User: The target is a DUF2642 domain-containing protein from Syntrophomonadaceae.

Target sequence: MKSNKVSLWLRDDYQMLADYMVGNRVERILSLTETHIILLMEDNVIIKFSHLEDELIFDIELPPV

Starting antibody Fv, numbered sequentially along each chain: VH: EVQLQQSGPDLVKPGASVKISCKTSGYDFTRSGMHWVKQSHGKSLEWIGGILTGSGKTSYNQKFKDKATMTVDKSSSTGYMELRSLTSEDSAVYYCTRSLSYRTFFATLNYWGQGTLVTVSS VL: DIQMTQTTSSLSASLGDRVTITCSASQGVDIDLNWYQQKPDGTVKLLIYYTDILVSGVPSRFSGSGSGTDYSLTISNLEPEDIATYYCQQNFGLPLTFGGGTKLEIK

In silico complex, binder last:
Amino acid sequence: MKSNKVSLWLRDDYQMLADYMVGNRVERILSLTETHIILLMEDNVIIKFSHLEDELIFDIELPPV
Amino acid sequence: EVQLQQSGPDLVKPGASVKISCKTSGYDFTRSGMHWVKQSHGKSLEWIGGILTGSGKTSYNQKFKDKATMTVDKSSSTGYMELRSLTSEDSAVYYCTRSLSYRTFFATLNYWGQGTLVTVSS
Amino acid sequence: DIQMTQTTSSLSASLGDRVTITCSASQGVDIDLNWYQQKPDGTVKLLIYYTDILVSGVPSRFSGSGSGTDYSLTISNLEPEDIATYYCQQNFGLPLTFGGGTKLEIK
């Protein structure tokens, strides 16, 4: 592995990602490119994974209320 | 309910500065992005920049990098944008907006403030 | 910068009409394309995000489509409350950019 160390910030990120993904279903794959994948979940949460400057990052977008 | 309440209109002289506030309620201020948008004379919208309210990281449209400064106050759930060295070209309505994204500066802008009119006159 | 173009700046239509507003990008924006409505009083709201996802509470007569560089917003069965200016916005590249707007008027 290029890095075997998980930052302290990744612990909170893991929990946040798990809160929205574990036990949830993917409704649609909105986009797949060489640098990102965007998932629409069945509860309209959007989860985006991106490759940015040698890092895997994610974002979570809650539906507009 | 989500609300973004902006400060009132400003009439200012060339060369001065203004600071626009955007007080928020109804959502977790620290887990979203706040973005600022300029609209001149009812024309097209221009993205000024965004601030990730949890980390304080900023991204500016290069056009506005020397004009605008975005800041946040987490304790009051309020964002600010200061415009400096004002000219007549800065006369516009300025909006604060909430991004669905909180980790990147890409934005779907799902809630908008009411806008703040800035008028620069001599 | 990715330029967004709405070639129709003003559009006049009758109640009950089907209206299509177009938006093109200077390069592909994948499906990262949003639509906003600005009412005459200046109020702005998100209608559609990621090309075709309708915001909850937005009437089902609004729909979006497109891919690559070419996108459209369709309003079926036009109603008086639809008097507004409509903007597209790309979310694929920074800086974020908007189309010039299409003002919709009802005869």

Reply: All structures and binding effects here are computed predictions that only experiments could confirm.

User: What do VL D30W and I31P do?

Reply: Predicted affinity decreases, so the starting design remains the baseline. VL D30 originally hydrogen-bonds to target S31, while VL I31 rests against target L30 and S31. The variant cannot be placed reliably, leaving its contacts unknown.

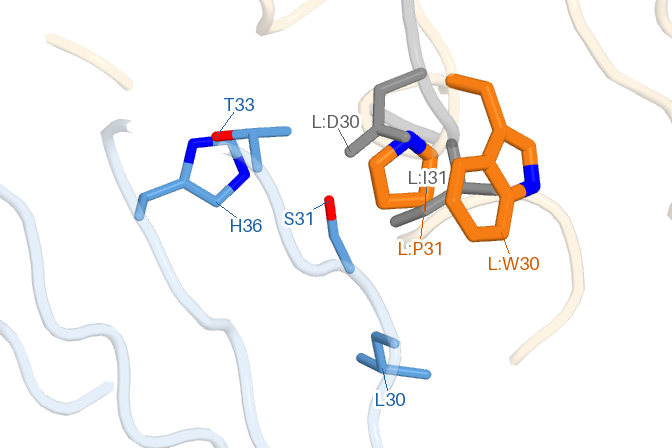
VL D30W and I31P near target L30, S31, T33 and H36, with old side chains gray, new ones orange and target residues blue. In every panel, a dashed line is a polar contact in that particular model; the text counts only contacts that most of the models share.

User: What about VH G54R with S101G?

Reply: Predicted affinity increases, and both mutations join the baseline. VH G54 has no steady contact, whereas arginine lies against target W9 and forms salt bridges with D12 and D13. VH S101G gives up a hydrogen bond to target D59. Pairing a positive charge with the acidic helix probably helps, though neither mutation is tested alone.

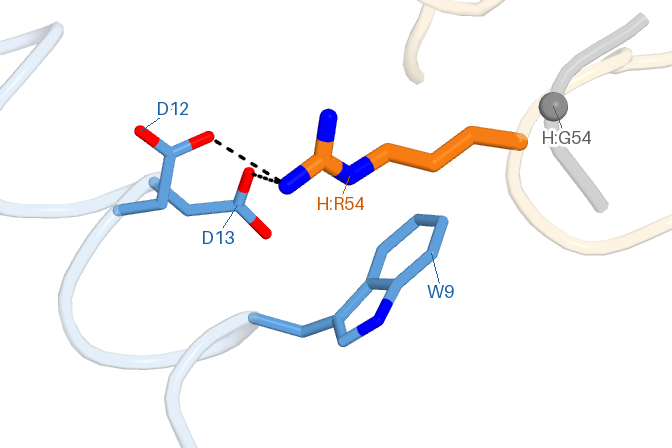
VH G54R beside target W9, D12 and D13.

User: And VH L100V with R103Y?

Reply: Predicted affinity decreases sharply, and no dependable pose emerges. In the baseline, VH L100 contacts target E61 and P64, while VH R103 forms a salt bridge with target D13 and hydrogen bonds with F58 and D59. Neutral tyrosine cannot replace that charge pairing, which may contribute.

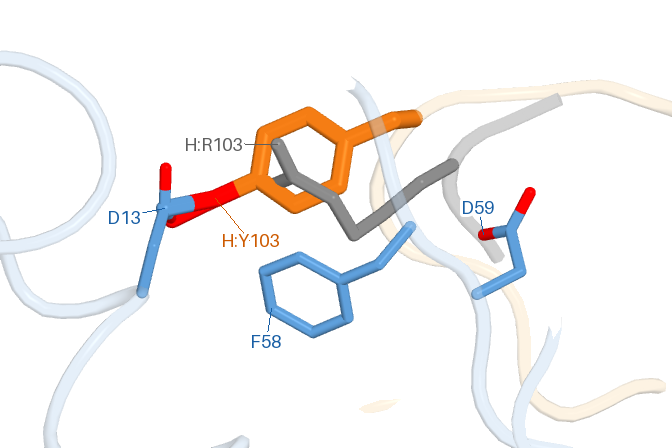
VH R103Y with target D13, F58 and D59.

User: How do VH R54D and G101S fare?

Reply: They decrease predicted affinity. The aspartate loses arginine's contacts with target W9, D12 and D13, plausibly because it is short and repelled by those acids. The restored serine hydrogen-bonds to target E61, but VH R31 loses target M16 and VL Y50 loses target K48.

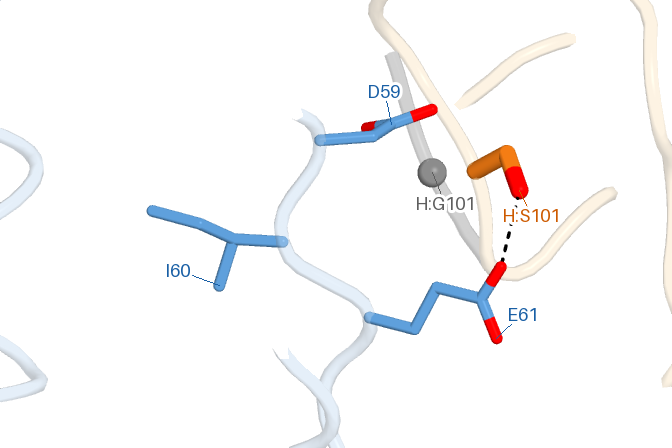
VH G101S near target D59, I60 and E61.

User: Suppose VH L100N and Y102K come with VL D30Y.

Reply: A large decrease in predicted affinity follows. The variant replaces VH L100, which meets target E61 and P64, VH Y102, which covers target M16, and VL D30, which bonds to target S31. Polar replacements may suit the proline and methionine poorly, but the new pose is too uncertain to tell.

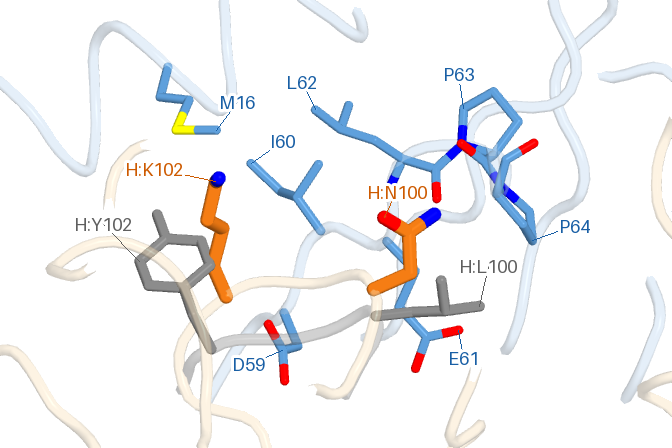
VH Y102K and L100N, laid onto the baseline pose, near target M16 and D59 through P64.

User: What happens with VL Y50W and N91Q?

Reply: Predicted affinity decreases greatly. Tryptophan keeps tyrosine's contacts with target L30, I38, I46 and E61 but loses the hydrogen bond to K48. VL position 91 shifts from grazing target K48 to grazing E61. The tyrosine hydroxyl may matter, although new hydrogen bonds appear elsewhere and the contacts hardly explain so large a drop.

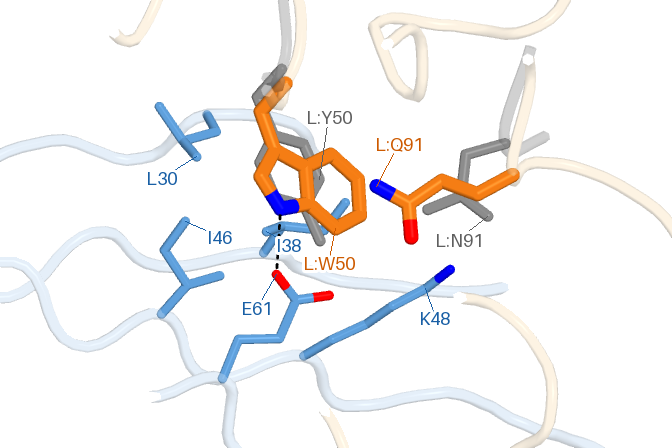
VL Y50W and N91Q among target L30, I38, I46, K48 and E61.

User: And VH L100Y, Y102W and F106L together?

Reply: Predicted affinity again decreases steeply. VH Y100 trades target P64 for L62. VH W102 keeps target M16 and bonds to D13 but loses the backbone hydrogen bond to D59, while VH L106 only brushes the target. VH R54 also loses target W9 and D13, and VH R103 its bond to target F58, suggesting a wider shift despite some new contacts.

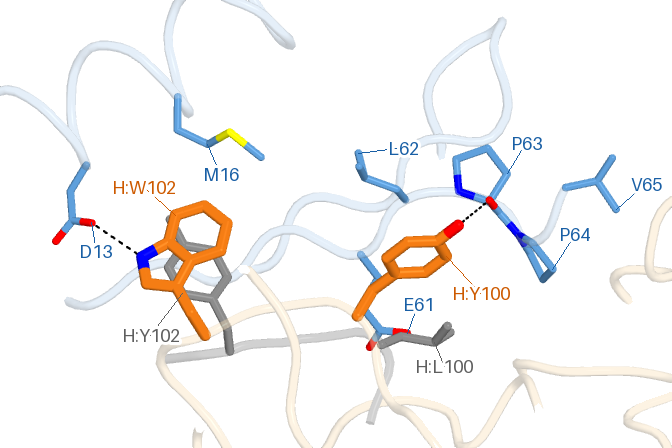
VH Y102W and L100Y with target D13, M16 and E61 through V65.

User: What about VH R31P, L100V and T104R?

Reply: This variant strongly decreases predicted affinity and has no trustworthy pose. In the baseline, VH R31 engages target D12 and M16, VH L100 meets target E61 and P64, and VH T104 bonds to target D59 through both backbone and side chain. Arginine may be too long for that arrangement, but any of the three could be responsible.

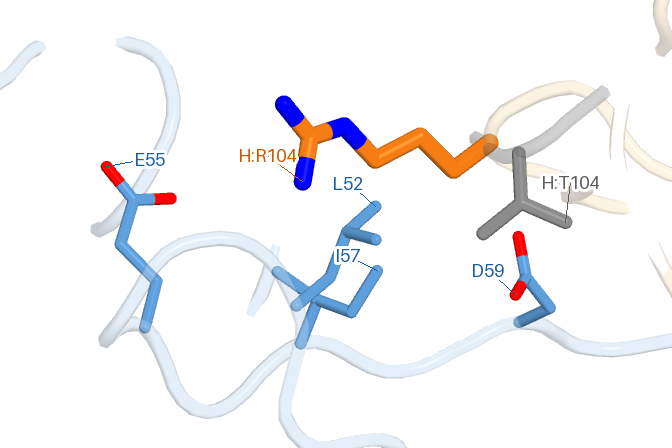
VH T104R near target L52, E55, I57 and D59.

User: How about VH R54K and R103K with VL D30E?

Reply: Predicted affinity decreases, although every charge is preserved. VH K54 keeps target D12 but loses W9 and D13, and VH K103 loses the bond to the target F58 backbone. VL E30 touches target T33 instead of bonding to S31. Arginine's broad, multiply bonding tip may offer more than charge alone.

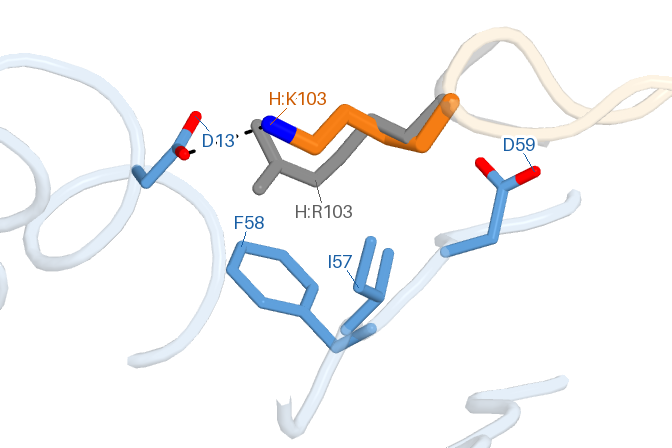
VH R103K beside target D13, I57, F58 and D59.

User: What comes of VH R54S with VL D32V and Y50L?

Reply: Predicted affinity decreases substantially, with no reliable placement. VL D32 only skims target I38, but VH R54 holds the acidic helix and VL Y50 spans target L30, I38, I46, K48 and E61. Shrinking those two well-connected side chains is a plausible cause.

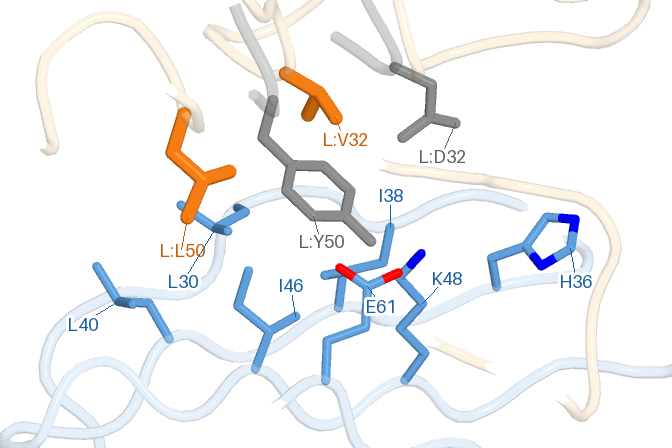
VL Y50L and D32V near target L30, I38, I46, K48 and E61.

User: And VH Y102F with VL Y49L?

Reply: The pair decreases predicted affinity. VH F102 retains target M16 and D59 and adds I60. VL Y49 lies against target I46 and P64, whereas leucine scarcely reaches I46. VL Y50 also loses target K48, which now pairs with VL D32. The contacts point toward the VL mutation without isolating it.

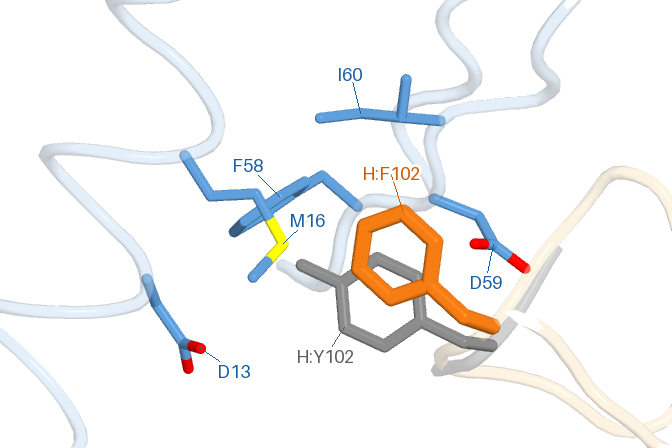
VH Y102F with target D13, M16, F58, D59 and I60.

User: What do VH R103I and VL I53V give?

Reply: They give a large decrease in predicted affinity and an unresolved pose. Isoleucine cannot reproduce the VH R103 side chain's bonds to target D13 and F58, and valine may reach less well than VL I53 toward target L30 and L40.

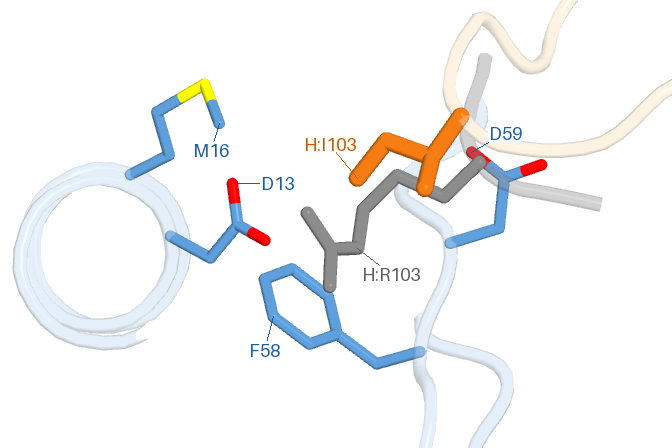
VH R103I near target D13, M16, F58 and D59.

User: How does VH Y102W fare with VL I53L?

Reply: Predicted affinity increases, making this the new baseline. VH W102 keeps target M16 and the backbone bond to D59 while adding I60. VL L53 retains target L40 but loses L30, and VH R54 loses target D12. The larger ring may cover the hydrophobic surface better, which would suggest that its earlier setback depends on the accompanying mutations.

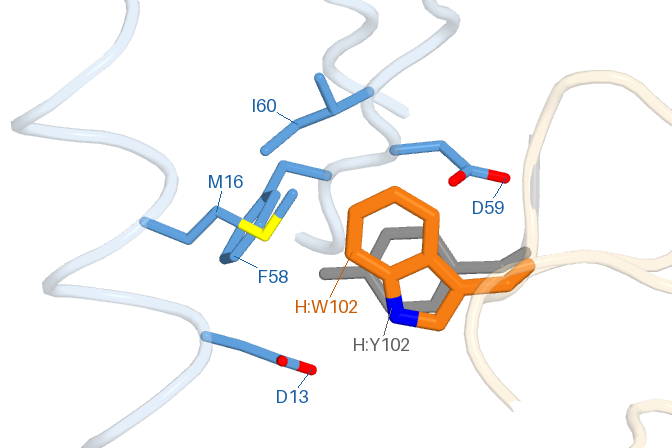
VH Y102W beside target D13, M16, F58, D59 and I60.

User: What about VH N110E with VL L53F and V55W?

Reply: Predicted affinity decreases markedly. VH E110 loses target P64, VL F53 adds target L30 to L40, and VL W55 stays on target P64. Some neighbors gain contacts, but VH L100 and VL L46 lose target P64, and VL Y49 loses target I46. The bulky rings may displace existing packing.

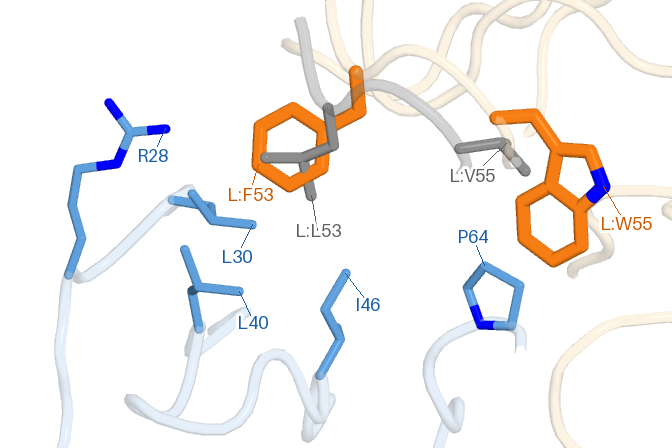
VL L53F and V55W with target R28, L30, L40, I46 and P64.

User: And VH G101V with VL I31V and L53E?

Reply: Predicted affinity decreases heavily, and the new contacts cannot be established. VL L53E puts a charge where leucine meets hydrophobic target L40, which is probably unfavorable. VH G101V adds bulk close to target D59 through E61, while VL I31V shortens a side chain touching target L30 and S31.

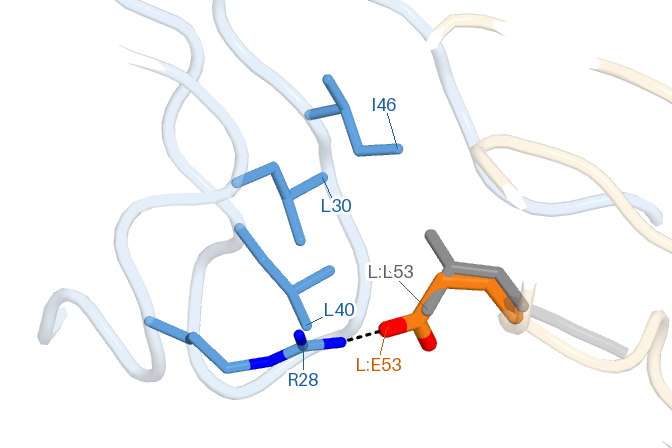
VL L53E near target R28, L30, L40 and I46.

User: What follows from VH T104Y and VL I31V?

Reply: A decrease in predicted affinity. Tyrosine keeps target I57 and reaches L52 but forfeits threonine's hydrogen bonds to D59. VL V31 holds target L30 and loses S31. These losses seem to outweigh both the added packing and a restored salt bridge between VH R54 and target D12.

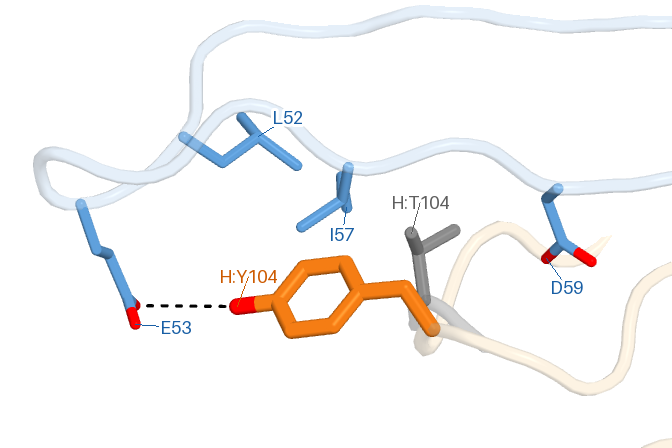
VH T104Y beside target L52, E53, I57 and D59.

User: How about VH F106L and N110S with VL D32E?

Reply: Predicted affinity increases, and all three are carried forward. Where VL D32 just brushes target I38, the longer glutamate rests against it and forms a salt bridge with K48. VH L106 turns a glancing contact into a backbone hydrogen bond with target K48. VH S110 loosens from target P64, while VH T108 gains bonds to target E61. Better polar pairing probably helps, though the individual effects are not separated.

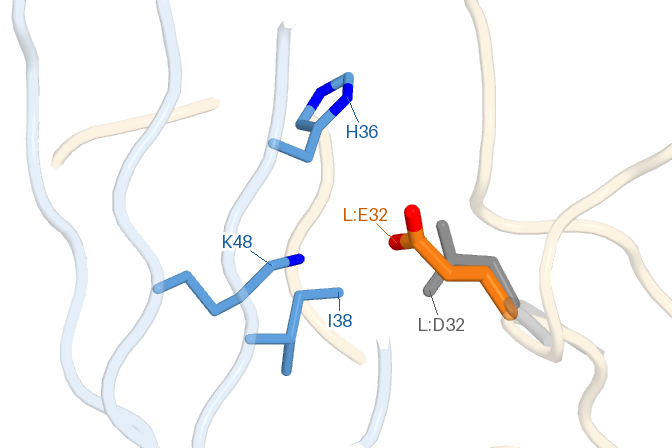
VL D32E with target H36, I38 and K48.

User: Which design is best overall?

Reply: This latest baseline, whose predicted affinity is far above the start's. It carries VH G54R, S101G, Y102W, F106L and N110S, plus VL D32E and I53L.

Its sequence: VH: EVQLQQSGPDLVKPGASVKISCKTSGYDFTRSGMHWVKQSHGKSLEWIGGILTRSGKTSYNQKFKDKATMTVDKSSSTGYMELRSLTSEDSAVYYCTRSLGWRTFLATLSYWGQGTLVTVSS VL: DIQMTQTTSSLSASLGDRVTITCSASQGVDIELNWYQQKPDGTVKLLIYYTDLLVSGVPSRFSGSGSGTDYSLTISNLEPEDIATYYCQQNFGLPLTFGGGTKLEIK

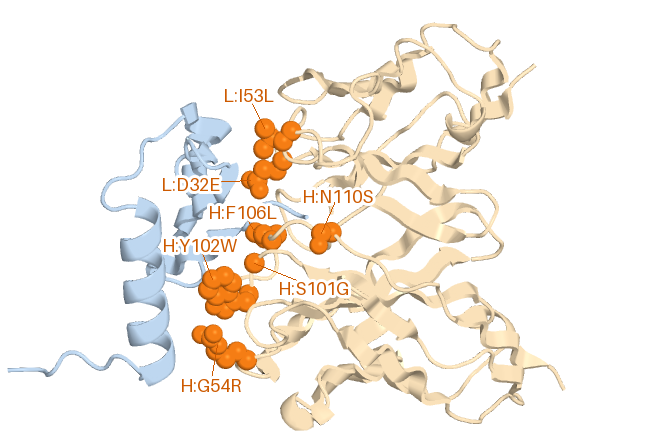
The final complex, with the target pale blue, the binder pale orange and side chains that differ from the start as orange spheres.

User: What does this target want from a binder?

Reply: The predictions favor a VH CDR3 that hydrogen-bonds along the target strand from F58 to E61, with VH W102, R103 and T104 all gripping target D59 through their backbones. They favor arginines at VH 54 and 103 facing target D13, a large aromatic at VH 102 over target M16 and I60, and a small hydroxyl side chain at VH 104. Leucine at VH 100 appears to suit target P64.

In VL, they favor Y49, Y50 and aliphatic side chains at 31 and 53 over the target's hydrophobic L30, I38, L40 and I46. Beside that patch, acidic VL E32 and D52 pair with target K48 and R28.

Because the mutations come in groups, single-position lessons remain inferences. Still, the predictions argue against replacing either arginine, either VL tyrosine, VH L100 or VH T104, placing a charge against target L40, or crowding VL 53 and 55 with large rings.